The binder covers a largely helical, hydrophobic surface of a glycerol operon regulatory protein from Pseudonocardiaceae. Leucines, valines and alanines from the target's first helix and two later helices form the patch, with polar and charged residues among them.

Target sequence: MQSVERVAGVLLCFTRGEPELGVTDIAQRLDLPKSAVHRVLEALTKTGLTTKEQERGRYRLGPRATELSLATLGTVDVRALALPVMEELRDTTGETVTLSFLIGSMRVYVAQAESRQDVRMTVEVGRRAPLYAGASGRALLMTFTETELDQYLDEVELTPLTEHTVRDRDTLREVLAADRARGYADSRGERDAYAAAVAAPITGRGSRAFACFSVCGPHARLAEAARETCGPAVVAAAATVSEMLRGT

Starting minibinder, 68 residues: SMEKRISIDNIRNKLKEKSGEEFAEFFDELSDETIAELGELLSRHLLGDSDNYDFSVEDGYLIIREKN

Backbone model:
């Protein structure tokens, strides 16, 4: 009982605003010997609940914590349904395929099928990203009603991430109108100057997306012509998963 | 705004299911209060900025409210 509460206590030290913690900090907070904290962190790291950073003996919540977080929030196991579709899309396009969920006013990467090429885009599962920049976020925004989009724009600051990031509300609305007409979001350099992507929304019974797929890669490979080919492909993949979700 | 209610028993069961056999008994031995605290921490891990969300506990439920 006491050792169980000690393990829980160590986990609970990982709060917002402190992405990494060291053994000394945790030991001081919990009034525990450093050796006891170190043993708990090693056990937690073996399970993937924490990850040891490459230097200075600091720790953060690990990939198992991300999995538990998704389960705690009561999401359908969309990743399991989506992964085979993502792998096929990755194989067909040659580029990395990502799955993101809409959570609040942000999106979270929840899965990827990495490109097999040496130079490739990758994402960190569990990482949050804004909706206004990049194909994945716009694939979600393009399914918002005018009221929902107005509310989003009233709450967000359109901070430029690159020289290509859309910076104002009227331009974002125009870009979204083009995305809706095309049927997928198309982006070059909006979050990373050397990356490009196309993305499509995943829906349930309604028209509002809760998730999206993207095909992303270096803009040198994923140029305009390649994106015109990948766009319909990502739409078809997203539609496949959307249909599976309606059937289950 | 949105409100989500998650039963503490459901949180405990999902933690047990997803954590592997060596941790299943661990989660059974934790109090409801500690399970709720873990639920909040794990939710914030995905949701990010806690200033956008309020967390509370009522009658065996973790309550998550999104601020406007």
């Amino acid at each position: 009982m006491q050792s169980v509460e000690r393990v829980a206590g160590v986990l609970l030290c990982f709060t917002r605003g402190e992405p990494e913690l060291g053994v000394t900090d945790i030991a001081q907070r919990l009034d525990l010997p450093k050796s006891a904290v170190h043993r708990v962190l090693e056990a937690l790291t073996k399970t993937g609940l924490t990850t040891k950073e490459q230097e200075r003996g600091r720790y953060r919540l690990g990939p198992r914590a991300t999995e538990l977080s998704l389960a705690t929030l009561g999401t359908v196991d969309v990743r399991a349904l989506a992964l085979p579709v993502m792998e096929e899309l990755r194989d067909t396009t040659g580029e990395t395929v990502t799955l993101s969920f809409l959570i609040g006013s942000m999106r979270v990467y929840v899965a990827q099928a990495e490109s097999r090429q040496d130079v490739r885009m990758t994402v960190e599962v569990g990482r949050r990203a804004p909706l206004y920049a990049g194909a994945s976020g716009r694939a979600l925004l393009m399914t918002f009603t005018e009221t929902e989009l107005d509310q989003y724009l009233d709450e967000v600051e359109l901070t430029p991430l690159t020289e290509h990031t859309v910076r104002d509300r009227d331009t974002l609305r125009e870009v979204l109108a083009a995305d809706r007409a095309r049927g997928y979001a198309d982006s070059r350099g909006e979050r990373d100057a050397y990356a490009a992507a196309v993305a499509a929304p995943i829906t349930g019974r309604g028209s509002r997306a809760f998730a999206c797929f993207s095909v992303c890669g270096p803009h040198a490979r994923l140029a305009e012509a390649a994106r015109e080919t990948c766009g319909p492909a990502v739409v078809a993949a997203a539609a496949t998963v959307s249909e599976m979700l309606r059937g289950t | 705004s949105m409100e989500k209610r998650i039963s503490i028993d459901n949180i405990r069961n999902k933690l047990k299911e997803k954590s592997g056999e060596e941790f299943a008994e661990f989660f059974d031995e934790l109090s409801d209060e500690t399970i709720a605290e873990l639920g909040e921490l794990l939710s914030r891990h995905l949701l990010g900025d806690s200033d956008n969300y309020d967390f509370s506990v009522e009658d065996g439920y973790l309550i998550i409210r999104e601020k406007n």

All structures and outcomes here come from computation, not experiment. Each step makes substitutions in the parent, the best binder so far.

## Step 1: L47R

Leu47, in the binder's third helix, grazes target Ile103. What is the expected effect of L47R on binding?

Result: Likely comparable to the parent, which stays. Arg47 rests more fully against Ile103, to no evident benefit.

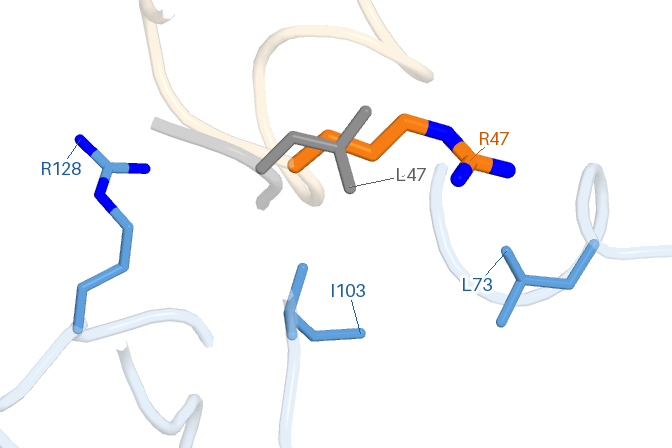
L47R beside target Leu73, Ile103 and Arg128, with the old side chain gray, the new one orange and target residues blue. In every panel, a dashed line is a polar contact in that particular model; the discussion ignores those that don't recur across predictions.

## Step 2: E22L

Glu22, in the binder's second helix, brushes target Thr47. Would E22L be worth keeping?

Result: Not especially; predicted binding barely changes. Leucine also only brushes Thr47, so it probably buries little hydrophobic surface.

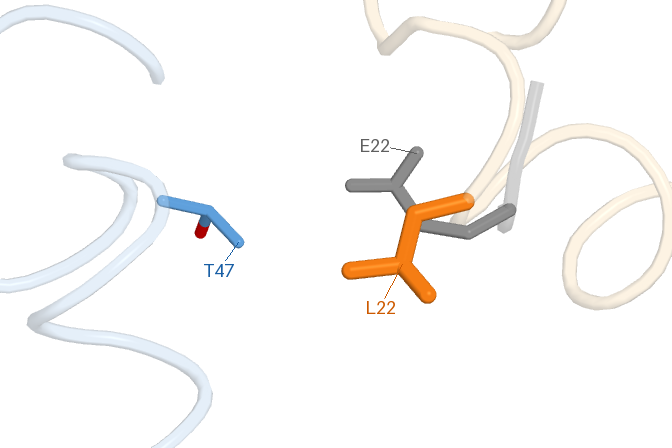
E22L beside target Thr47.

## Step 3: S19G and R44H

The binder's first-helix Ser19 skims target Arg64 and Leu68, while its third-helix Arg44 lies near the like-charged target Arg16. Does combining S19G and R44H cost affinity?

Result: No, predicted affinity is preserved, and the parent stays. His44 lies against Arg16, and Arg64 gains a backbone hydrogen bond from Gly19 and a salt bridge with binder Glu22. Binder Lys18 loses its contacts, perhaps offsetting these gains.

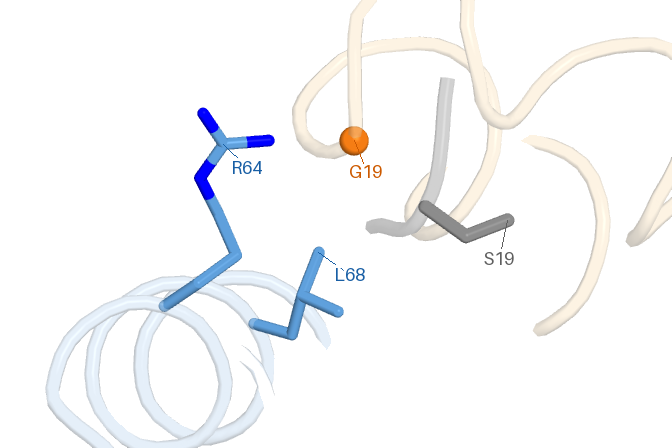
S19G beside target Arg64 and Leu68.

## Step 4: L42V

Leu42, in the binder's third helix, nestles against target Ala65, Leu68 and Ser69, with a backbone hydrogen bond to Ser69. Does the L42V variant hold on as well?

Result: No, it is predicted to hold less well and is dropped. No reliable bound arrangement emerges. Valine is shorter and less suited to helices, and either could matter.

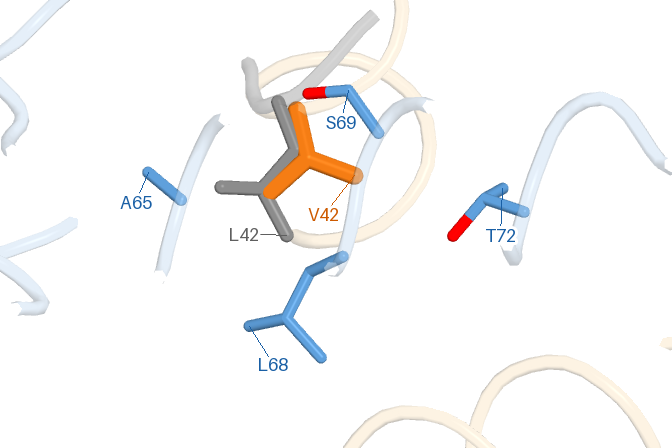
L42V beside target Ala65, Leu68, Ser69 and Thr72.

## Step 5: I11F and L41R

The binder's first-helix Ile11 touches target Thr72, and its third-helix Leu41 meets target Leu12, Phe14 and Leu61. How should binding fare with I11F and L41R?

Result: Likely severely impaired, so the parent stays. The complex cannot be modelled confidently. Arginine may bring charge into a hydrophobic site, or phenylalanine may crowd its neighbors; their effects cannot be separated.

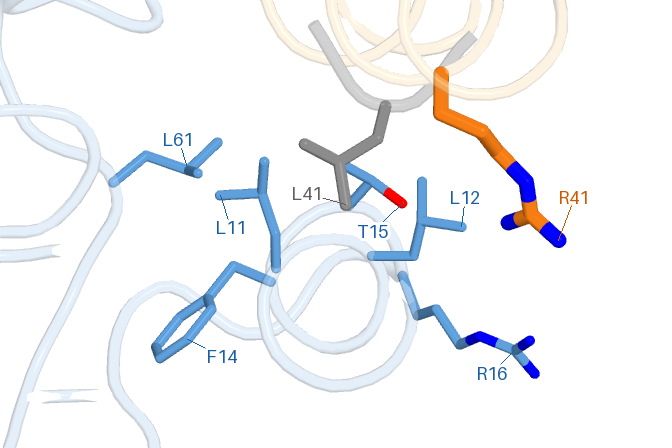
L41R beside target Leu11, Leu12, Phe14 and Leu61.

## Step 6: K18F and L41M

The binder's first-helix Lys18 touches target Leu68 and makes a backbone hydrogen bond to target Arg64. Binder Leu41 still meets target Leu12, Phe14 and Leu61. Are K18F and L41M worth adopting?

Result: Yes, predicted binding improves, and both enter the parent. Phe18 retains the hydrogen bond and spreads across target Arg64, Glu67, Leu68 and Ala71, while Met41 shifts to target Leu11. The broad ring and flexible methionine plausibly fit well, though neither can be credited alone.

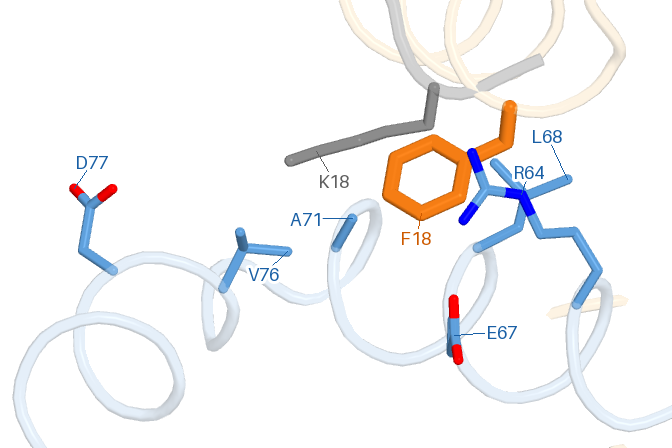
K18F beside target Arg64, Glu67, Leu68 and Ala71.

## Step 7: E37L

Glu37, in the binder's third helix, leans on target Leu12. Does the E37L variant lose affinity?

Result: Yes, predicted affinity falls, so Glu37 stays. Leucine still meets Leu12, and binder Leu46 gains target Val108. These contacts do not explain the decline.

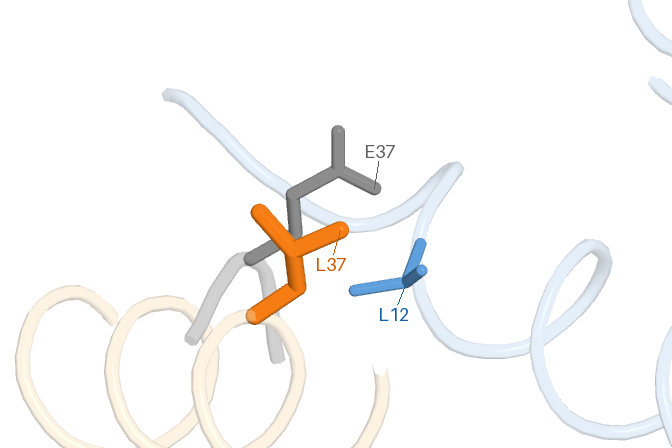
E37L beside target Leu12.

## Step 8: F26D

Phe26, in the binder's second helix, covers target Val4 and Val7. Does the F26D variant grip the target as well as before?

Result: Yes, it is predicted to grip even better and becomes the parent. Asp26 keeps only Val4, but binder Phe27 now reaches Val7 and binder Leu38 reaches target Ala8. The smaller side chain may let its neighbors settle closer, although binder Phe18 loses its hydrogen bond.

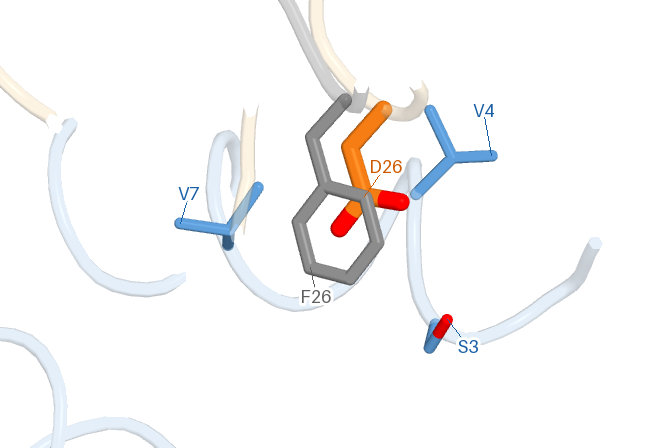
F26D beside target Ser3, Val4 and Val7.

## Step 9: E29M

Glu29, in the binder's second helix, just reaches target Val4. What binding outcome is expected from E29M?

Result: Likely similar to the parent, which is retained. Methionine makes fuller contact with Val4, but this spot may be too peripheral to matter.

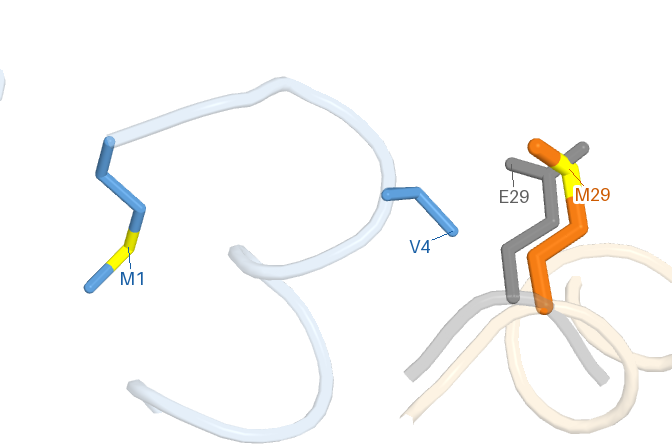
E29M beside target Met1 and Val4.

## Step 10: F23T

Phe23, in the binder's second helix, sits among target Val7, Ala43 and Leu44. Would F23T be worth keeping?

Result: No, predicted binding declines. Thr23 makes no lasting target contact, and binder Phe27 loses Val7. Threonine is probably too small and polar to bridge these two target helices.

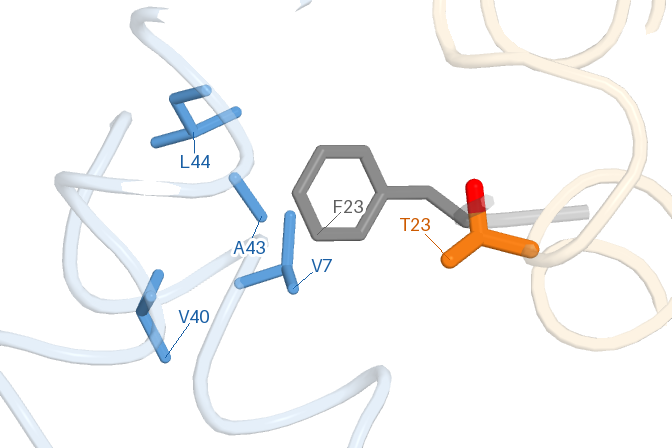
F23T beside target Val7, Val40, Ala43 and Leu44.

## Step 11: D49N

Asp49, in a binder loop, hydrogen-bonds to the backbone of target Gly17. Does D49N cost affinity?

Result: No, computed affinity is about level, and the parent stays. Asn49 only skims target Arg16 and Gly17, suggesting that the lost bond contributes little.

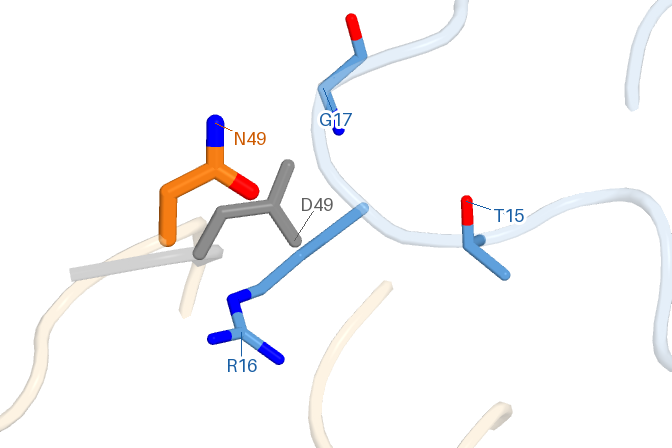
D49N beside target Thr15, Arg16 and Gly17.

## Step 12: D49H

Binder Asp49 again starts with its hydrogen bond to target Gly17. Does the D49H variant hold on as well?

Result: Yes, about as well by prediction, leaving the parent unchanged. His49 bonds to the backbone of target Thr15 and rests on target Arg16 and Gly17. This loop position appears tolerant of different polar residues.

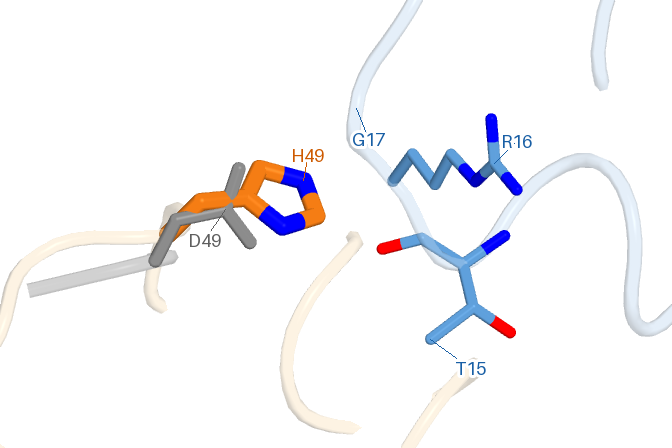
D49H beside target Thr15, Arg16 and Gly17.

## Step 13: M2H and N10H

Neither Met2, near the binder's amino terminus, nor Asn10, in its first helix, touches the target consistently. How should M2H with N10H affect binding?

Result: It likely improves, and both are carried forward. His10 lies against target Thr72 and hydrogen-bonds to the target backbone at Ala71 and Thr72, while His2 finds no stable partner. Those bonds offer a plausible explanation, but neither substitution is tested alone.

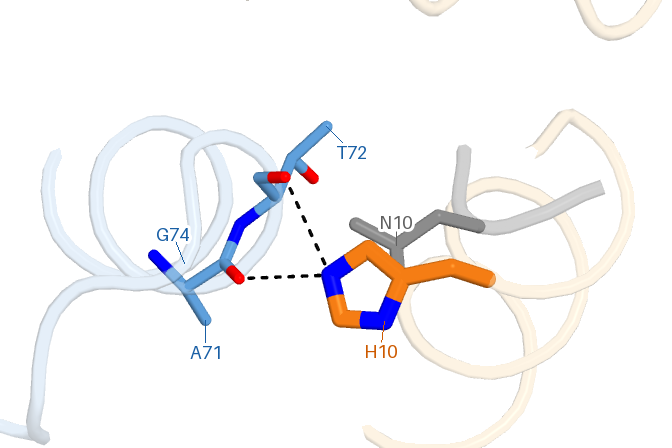
N10H beside target Ala71, Thr72 and Gly74.

## Step 14: D26P

Asp26, in the binder's second helix, touches target Val4. Is D26P worth adopting?

Result: No, predicted binding declines sharply. Pro26 still touches Val4 and contacts appear elsewhere, so contacts do not explain the drop. Proline lacks a backbone amide hydrogen and may strain the helix.

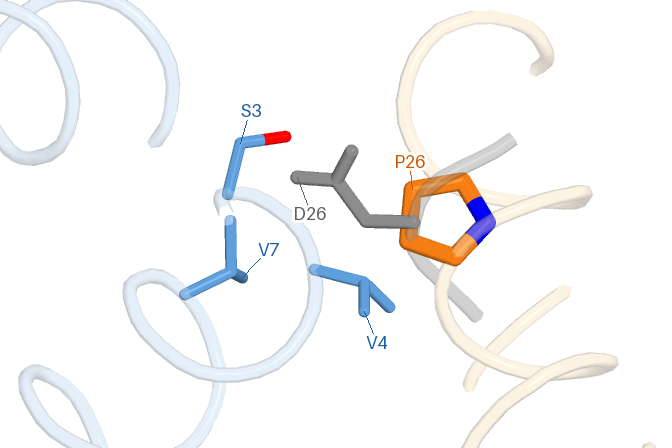
D26P beside target Ser3, Val4 and Val7.

## Step 15: K14R and L38F

The binder's first-helix Lys14 meets target Ala71, and its third-helix Leu38 fits against target Ala8, Leu11 and Leu12. Is affinity lost with K14R and L38F?

Result: Yes, the predicted loss is large, and both are discarded. Each new residue keeps the same partners, but binder Phe23, Phe27 and Leu30 lose target Leu44, Val7 and Glu5, respectively. The bulkier Phe38 may wedge that region away, though Arg14 could also contribute.

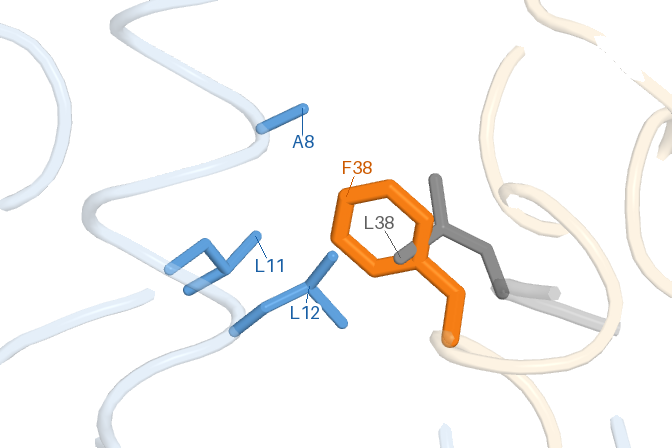
L38F beside target Ala8, Leu11 and Leu12.

## Step 16: F18L

Phe18, in the binder's first helix, spans target Arg64, Glu67, Leu68 and Ala71. Does the F18L variant hold on as well?

Result: No, its predicted hold is far weaker, so Phe18 stays. Leucine reaches only Glu67 and Leu68, binder His10 loses target Thr72, and binder Lys4 no longer rests on target Leu73. Despite gains elsewhere, hydrophobicity without the ring's breadth seems insufficient.

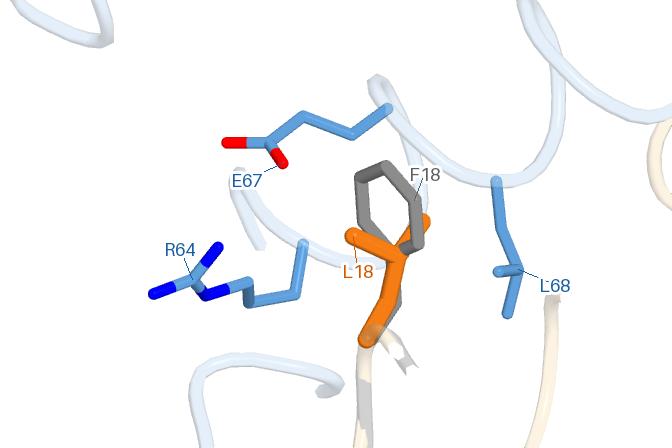
F18L beside target Arg64, Glu67 and Leu68, with the old binder overlaid on the new pose.

## What the target favors

The best design comes from step 13 and carries M2H, N10H, K18F, F26D and L41M. It is predicted to bind far better than the start, with a confidently modelled interface.

Final sequence: SHEKRISIDHIRNKLKEFSGEEFAEDFDELSDETIAELGEMLSRHLLGDSDNYDFSVEDGYLIIREKN

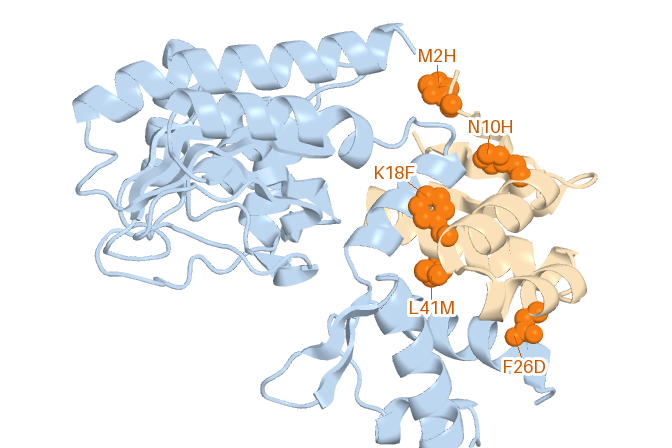
The final complex, with the target pale blue, the binder pale orange and side chains that differ from the start as orange spheres.

The predictions favor a hydrophobic third helix supported by aromatic anchors on the other helices. Binder Leu38 and Met41 cover target Leu11 and Leu12, while binder Leu42 and Leu46 cover the target helix around Ser69. Binder Phe18 lies across that same helix, and Phe23 fills the patch of target Val7, Val40, Ala43 and Leu44.

Polar contacts complete the modelled interface: binder His45 hydrogen-bonds to target Thr66, and binder His10 and Lys4 to the target backbone. On the binder, position 26 does better with aspartate than phenylalanine, and position 37 with glutamate than leucine, so added hydrophobicity is no general remedy. The substitutions tried at 22, 29, 47 and 49 make little difference.

The predictions disfavor smaller side chains at binder positions 18, 23 and 42, and proline at 26. Charge at 41 and extra bulk at 38 also look risky, though that evidence comes only from paired substitutions.